Biochemist: The surface in question belongs to the sHSP domain of human heat shock protein beta-7, where a 65-residue minibinder covers a patch of beta strands. How do they fit together?

The target is PLAFPARPGGAGNIKTLGDAYEFAVDVRDFSPEDIIVTTSNNHIEVRAEKLAADGTVMNTFAHKCQLPEDVDPTSVTSALREDGSLTIRARRHPHTEHVQQTFRTEIKI

The starting binder is GSSAEFEKQLRRLRRLMRALRRARKAGDPEAAKEIAAEIKALIREIAENNGRHIILPPGFSLSAQ

Here is the predicted structure of the unmutated complex.
Amino acid sequence: PLAFPARPGGAGNIKTLGDAYEFAVDVRDFSPEDIIVTTSNNHIEVRAEKLAADGTVMNTFAHKCQLPEDVDPTSVTSALREDGSLTIRARRHPHTEHVQQTFRTEIKI
Amino acid sequence: GSSAEFEKQLRRLRRLMRALRRARKAGDPEAAKEIAAEIKALIREIAENNGRHIILPPGFSLSAQ
Repeated sequence: PLAFPARPGGAGNIKTLGDAYEFAVDVRDFSPEDIIVTTSNNHIEVRAEKLAADGTVMNTFAHKCQLPEDVDPTSVTSALREDGSLTIRARRHPHTEHVQQTFRTEIKI
Repeated sequence: GSSAEFEKQLRRLRRLMRALRRARKAGDPEAAKEIAAEIKALIREIAENNGRHIILPPGFSLSAQ
């Protein structure tokens, strides 16, 4: 089930799911309030920061990923899974002017 | 610059998110409502000033329901 040979502590398990991109970030040491996900243009950044009881920073995590330009930035979502991974999903922009789907062979546009 | 301002805003956002969790756990709906409003305003400010959009983690609902 969750025994997939996923890379521990890793990011960059980017998958293409039809009309969407998905990647996972290992955040098992962090609670939801420790995690901030931001998007800017086609960049997605995951930052996490855990504080000790005395208020000092115990652990930090940062990962930045650049998605293809055909991503709809308003479609970016996140989901925290039971195995401690944070899944980021982004859908492709439904755009007909930059069509290259079935005729991938050349880009003349 | 704007990078230093963004980092300051992120630290404030993190403090507010932790405060919201504490207020909800303590059963203080008035405090939670005020903190959620501050979070909403800060997220808007970040988007307007930096062009960056915050995606709230699962379990953080800013609606009072």

Structural biologist: All structures and outcomes here are computed predictions, not measurements. The binder's first helix lays Leu10 and Leu13 on target Ile36, with salt bridges nearby. A short binder strand pairs with the backbone of target Val37 and Thr39, and the following loop reaches target Pro32.

Biochemist: With arginine 14 to tryptophan, alanine 41 to arginine and isoleucine 54 to valine, does the binder become less sticky?

Structural biologist: No, it is predicted to be stickier, and becomes the incumbent, the design we build on. Binder position 14 trades its salt bridge with target Glu49 for broad packing against Asp34, Ile36 and Arg47 through Glu49, plus a hydrogen bond to Asp34's backbone. Binder Val54 loses packing and Arg41 makes no lasting contact, so the broad ring is the likeliest contributor, though it isn't tested alone.

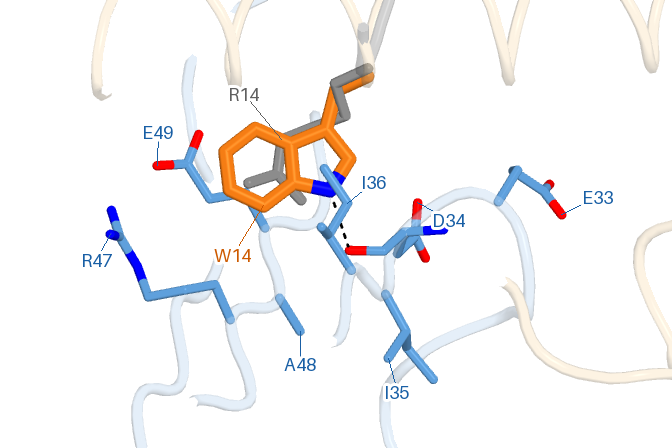
Arginine 14 to tryptophan, old side chain gray and new orange, with target Asp34, Ile36 and Glu49 in blue. Each close-up shows one of several predicted models, with close polar atoms joined by dashes; the description keeps to bonds found in a majority of the models.

Biochemist: What consequence do phenylalanine 6 to glutamate and histidine 53 to glutamine have?

Structural biologist: Essentially none for predicted binding, so the incumbent stays. Binder Phe6 only grazes the target, leaving little to lose. Position 53 bonds to target Thr39 through its backbone, which glutamine preserves.

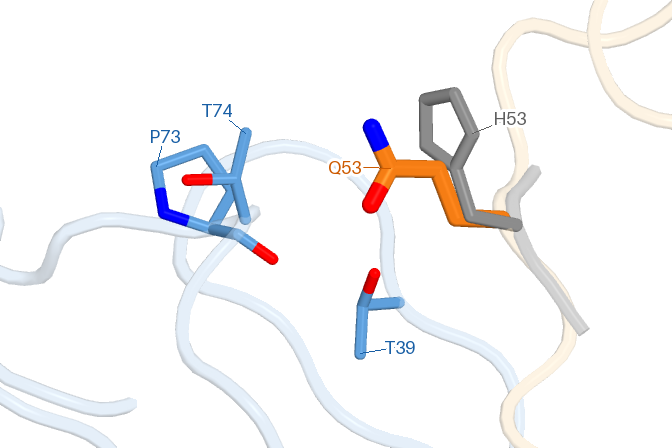
Histidine 53 to glutamine, near target Thr39 and Thr74.

Biochemist: Is the variant with arginine 52 to valine and histidine 53 to glutamine tighter or looser?

Structural biologist: Tighter, as modelled, and both mutations carry forward. Binder position 52 shifts from target Ser40 to Thr38, while Gln53 keeps the backbone bond. Valine may suit threonine's methyl group.

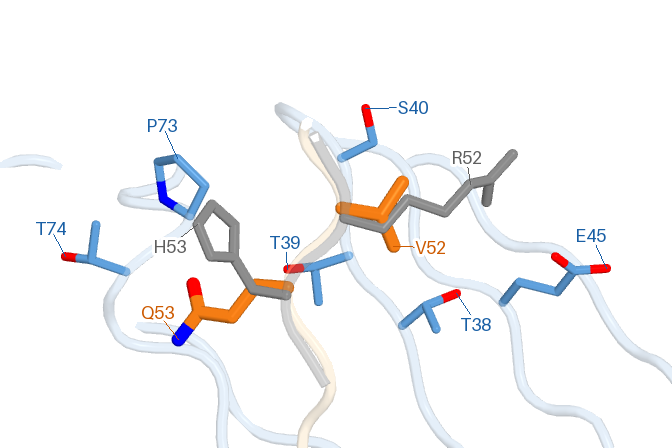
Arginine 52 to valine and histidine 53 to glutamine, near target Thr38, Thr39 and Ser40.

Biochemist: Would ordering phenylalanine 6 to glutamate with glycine 59 to glutamate give me a better binder?

Structural biologist: No, a worse one is predicted. Binder Glu6 gains a salt bridge to target Arg47, but binder Glu7 and Leu10 lose their contacts with it, and Glu59 only brushes the target. The new bridge may simply displace useful interactions.

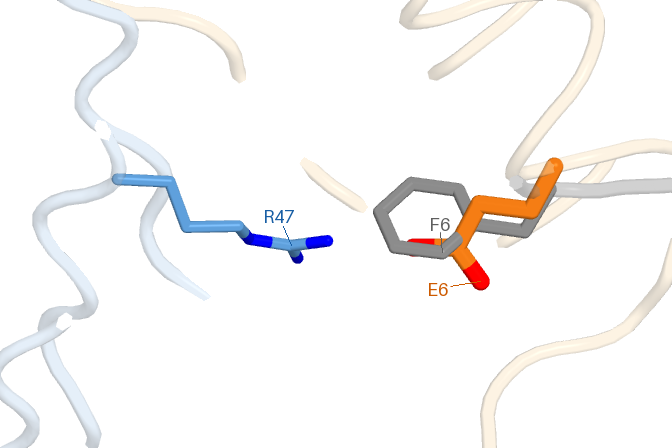
Phenylalanine 6 to glutamate, beside target Arg47.

Biochemist: Does asparagine 49 to aspartate with glycine 59 to glutamate reduce affinity?

Structural biologist: No, it slightly raises predicted affinity, giving a new incumbent. Binder position 49 stays out of contact. Unlike glycine, Glu59 here rests against target Leu80 and hydrogen-bonds to its backbone, plausibly anchoring the loop.

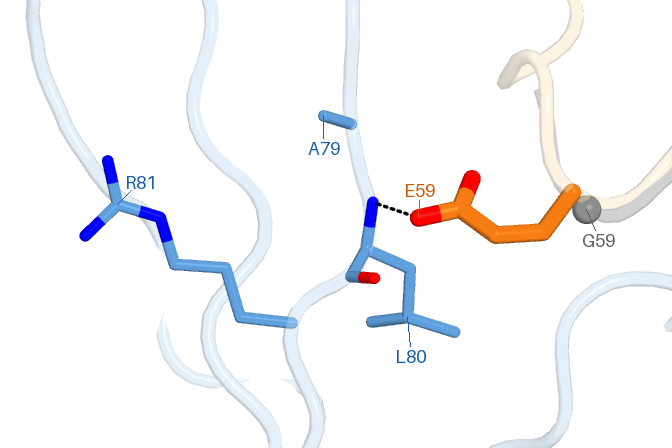
Glycine 59 to glutamate, beside target Leu80.

Biochemist: With glutamate 48 to arginine, glutamine 53 to leucine and glutamate 59 to glutamine, is it less sticky?

Structural biologist: No, about equally sticky in the prediction, so the incumbent stands. Binder Gln59 retains the bond to target Leu80, suggesting that charge is dispensable there. Binder Leu53 adds packing against target Thr74 and Arg48 stays uninvolved, while binder Arg18 loses polar contacts.

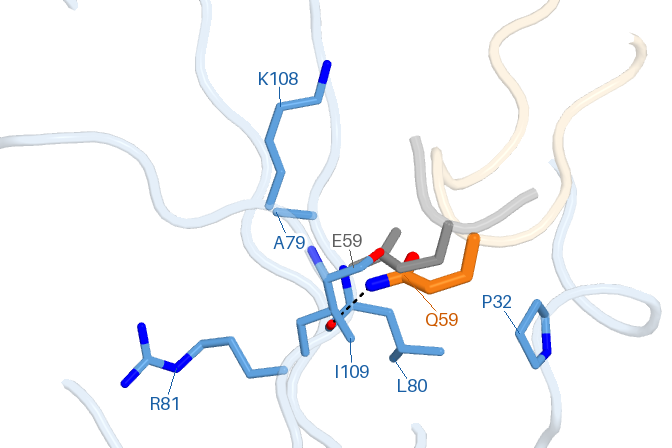
Glutamate 59 to glutamine, near target Pro32, Leu80 and Ile109.

Biochemist: What do glutamine 53 to leucine and glutamate 59 to asparagine do to binding?

Structural biologist: Computed binding becomes slightly weaker. Binder Leu53 again meets target Thr74, but Asn59 loses the hold on target Leu80, perhaps because it is one carbon shorter.

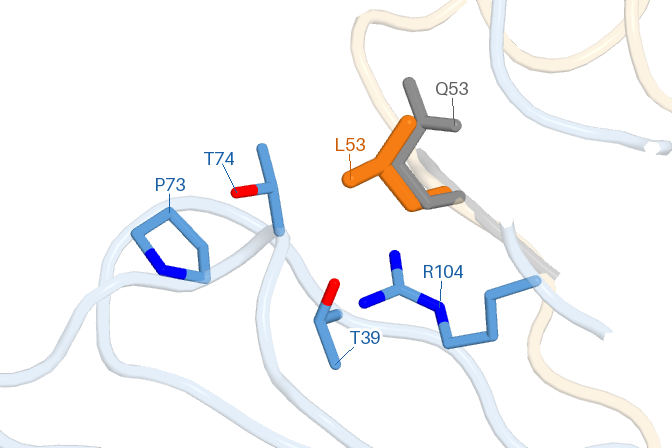
Glutamine 53 to leucine, near target Thr39 and Thr74.

Biochemist: Is arginine 21 to asparagine with valine 52 to tyrosine tighter or looser than the incumbent?

Structural biologist: Looser, by prediction. Binder position 21 exchanges its salt bridge with target Glu33 for a hydrogen bond, and the bulky tyrosine leaves target Thr38 for Ser40. Either could be responsible.

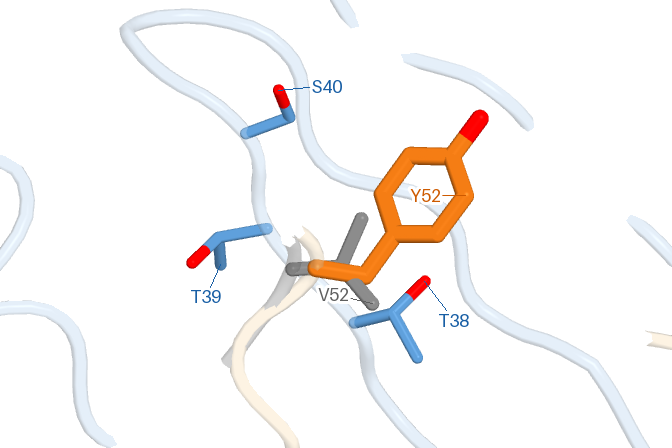
Valine 52 to tyrosine, near target Thr38 and Ser40.

Biochemist: Would tryptophan 14 to lysine with arginine 18 to glutamate be a better order?

Structural biologist: No, expect a worse binder. Lysine forms a salt bridge with target Asp34 but gives up the ring's broad packing. Binder Glu18 replaces its own bridge to that aspartate with a probably repulsive pairing of negative charges.

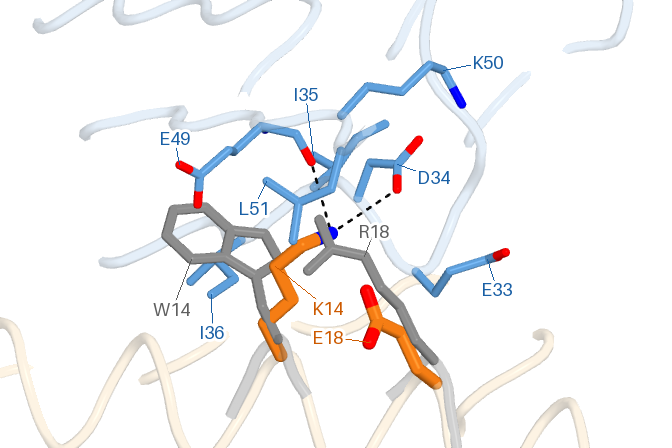
Tryptophan 14 to lysine and arginine 18 to glutamate, near target Asp34 and Glu49.

Biochemist: Does tryptophan 14 to tyrosine with phenylalanine 60 to arginine reduce affinity?

Structural biologist: Yes, predicted affinity falls. The smaller ring still covers target Asp34, Ile36 and Glu49, but loses packing against Arg47 and Ala48 despite bonding to Arg47's backbone. Binder Arg60 abandons target Pro32 and Glu33. Both losses of aromatic surface could matter.

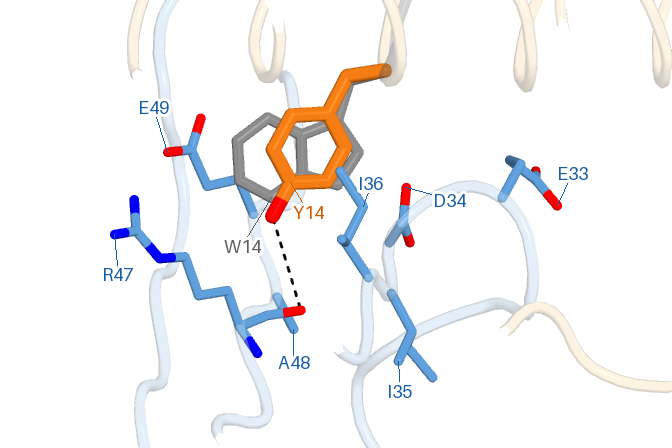
Tryptophan 14 to tyrosine, near target Asp34, Ile36 and Arg47.

Biochemist: Do leucine 10 to glutamate and glutamate 59 to tryptophan make it less sticky?

Structural biologist: Yes, less sticky as modelled. Binder Glu10 takes over the salt bridge to target Arg47 from binder Glu7. Tryptophan touches target Leu80 without the backbone bond, and binder Phe60 loses its packing, so the new contacts seem to come at the expense of old ones.

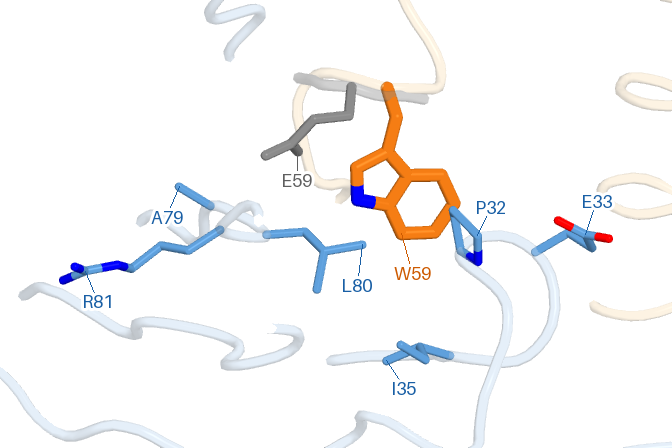
Glutamate 59 to tryptophan, near target Pro32, Glu33 and Leu80.

Biochemist: What follows from arginine 18 to lysine and glutamine 53 to alanine?

Structural biologist: Predicted binding weakens. Lysine keeps arginine's polar contacts and alanine keeps the strand pairing. Packing is lost between binder position 18 and target Glu33, and between binder Ile55 and target Val76, but these modest changes don't clearly explain the result.

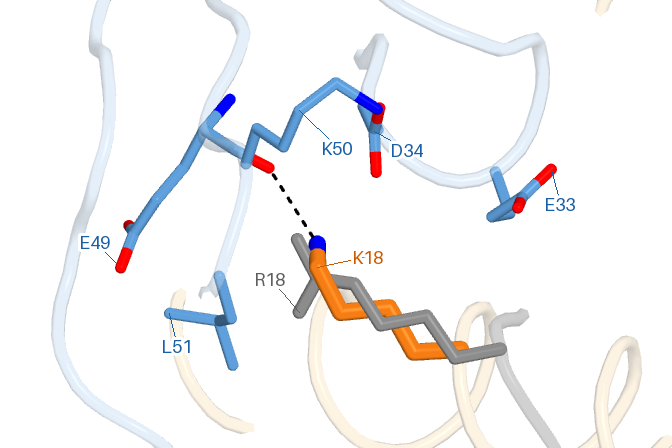
Arginine 18 to lysine, near target Glu33, Asp34 and Glu49.

Biochemist: Is the variant with arginine 21 to asparagine and glutamate 59 to tryptophan tighter or looser?

Structural biologist: Slightly looser in the prediction. The salt bridge to target Glu33 and the hydrogen bond to target Leu80 both disappear. The new side chains still lie against those residues, which may soften the loss.

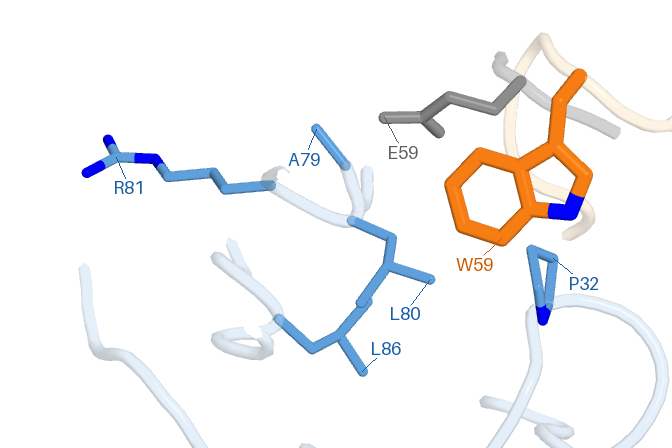
Glutamate 59 to tryptophan, near target Pro32, Ala79 and Leu80.

Biochemist: Would ordering arginine 18 to lysine with glutamate 59 to aspartate improve on the incumbent?

Structural biologist: No, it is predicted to bind worse. Lysine preserves the bridge to target Asp34, while binder Asp59 touches target Pro32 instead of Leu80. Aspartate keeps glutamate's charge, so reach may be what is missing.

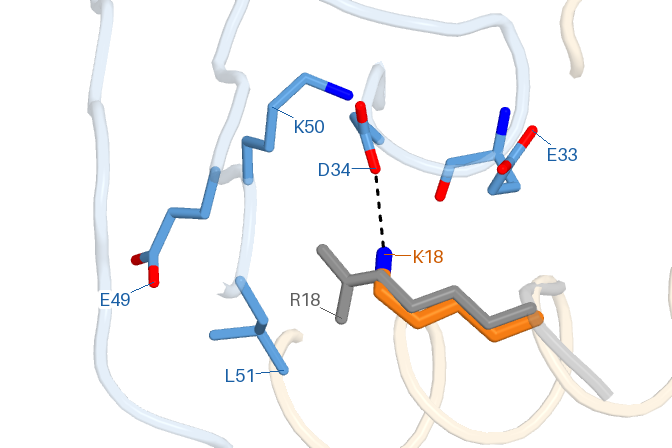
Arginine 18 to lysine, near target Glu33, Asp34 and Leu51.

Biochemist: Do valine 52 to histidine, isoleucine 55 to phenylalanine and leucine 56 to threonine reduce affinity?

Structural biologist: Yes, computed affinity drops sharply. Histidine moves from target Thr38 to Ser40. Phenylalanine keeps the pairing with target Val37 but loses Thr77, and binder position 56 remains marginal. The ring may fit poorly where isoleucine sits, though the contacts hardly account for so large a drop.

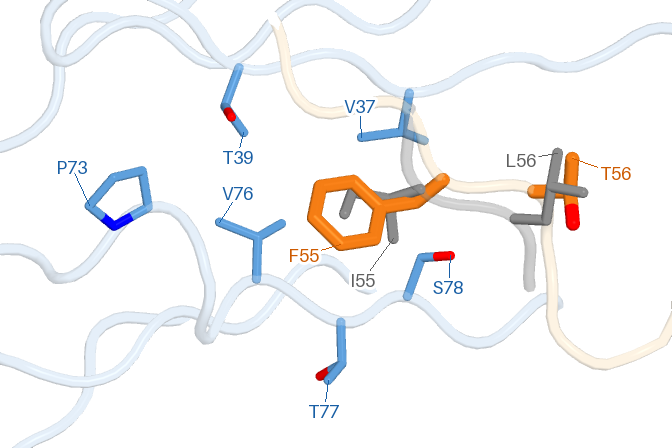
Isoleucine 55 to phenylalanine and leucine 56 to threonine, near target Val37, Val76 and Ser78.

Biochemist: With arginine 18 to asparagine and glycine 51 to aspartate, is the binder less sticky?

Structural biologist: No, it is predicted to be slightly stickier, and becomes the incumbent. Asparagine gives up arginine's salt bridge, hydrogen bond and packing, and aspartate only skims target Ser40. Elsewhere, binder Met17 and Leu56 gain contact with target Ile36, and binder Pro57 with target Ile35. That may compensate, but similar gains appear in variants that don't improve, so the cause is unclear.

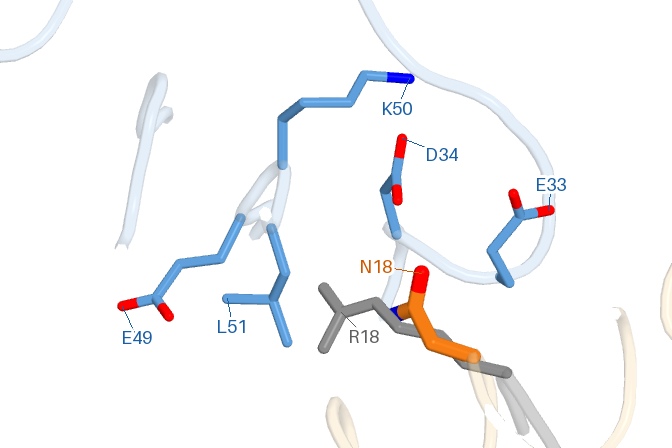
Arginine 18 to asparagine, near target Glu33, Asp34 and Leu51.

Biochemist: What consequence do asparagine 18 to arginine and glutamate 59 to asparagine have?

Structural biologist: Modelled binding becomes weaker. Binder Arg18 recovers its contacts, but Asn59 loses target Leu80, and binder Met17, Leu56 and Phe60 each lose some packing. This again hints that position 59 needs length.

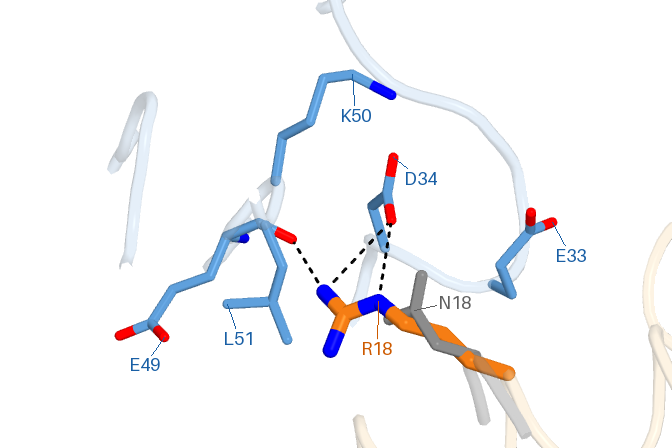
Asparagine 18 to arginine, near target Glu33, Asp34 and Glu49.

Biochemist: Is asparagine 18 to arginine with proline 58 to serine tighter or looser?

Structural biologist: Neither; predicted affinity roughly matches the incumbent, which stays. Arginine regains the bridge to target Asp34, and serine replaces proline's packing against target Ser78 with a backbone hydrogen bond. Extra polar contacts may barely repay the cost of shedding water.

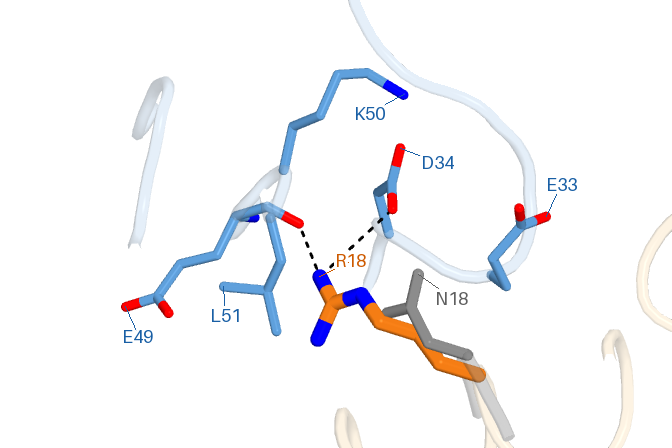
Asparagine 18 to arginine, near target Asp34, Glu49 and Leu51.

Biochemist: Which design comes out best?

Structural biologist: The one carrying Trp14, Asn18, Arg41, Asp49, Asp51, Val52, Gln53, Val54 and Glu59. It is predicted to bind far better than the start, with a confidently modelled interface.

Its sequence is GSSAEFEKQLRRLWRLMNALRRARKAGDPEAAKEIAAEIKRLIREIAEDNDVQVILPPEFSLSAQ

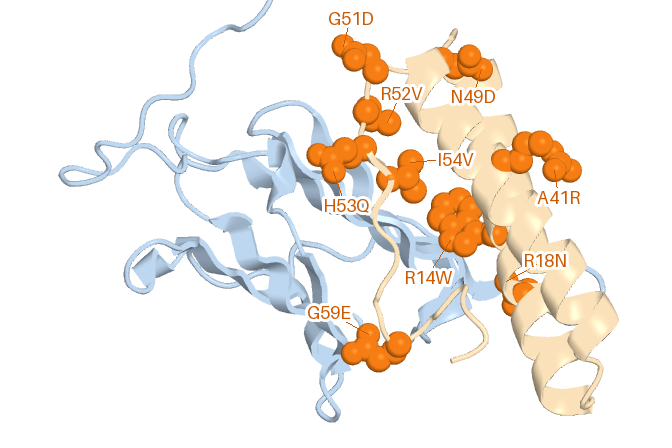
The final complex, target pale blue and binder pale orange, with side chains that differ from the start as orange spheres.

Biochemist: So what does this target want from a binder?

Structural biologist: On the binder's helix, the predictions favor tryptophan at 14, with Leu10, Leu13 and Met17 completing a hydrophobic cover over target Ile36. Around it, binder Glu7, Arg11 and Arg21 pair with target Arg47, Glu49 and Glu33 respectively. A salt bridge from binder position 18 appears optional.

Along the binder's strand and loops, they favor compact Val52, backbone pairing through 53 and 55, isoleucine at 55, and Phe60 against target Pro32 and Glu33. Binder position 59 does best with glutamate or glutamine, long and polar enough to bond to target Leu80's backbone.

They disfavor acids that compete with binder Glu7, shorter or bulkier replacements at 59, rings at 52 and 55, and giving up Trp14 or Phe60. Since the mutations all come in combinations, each of these preferences remains an inference.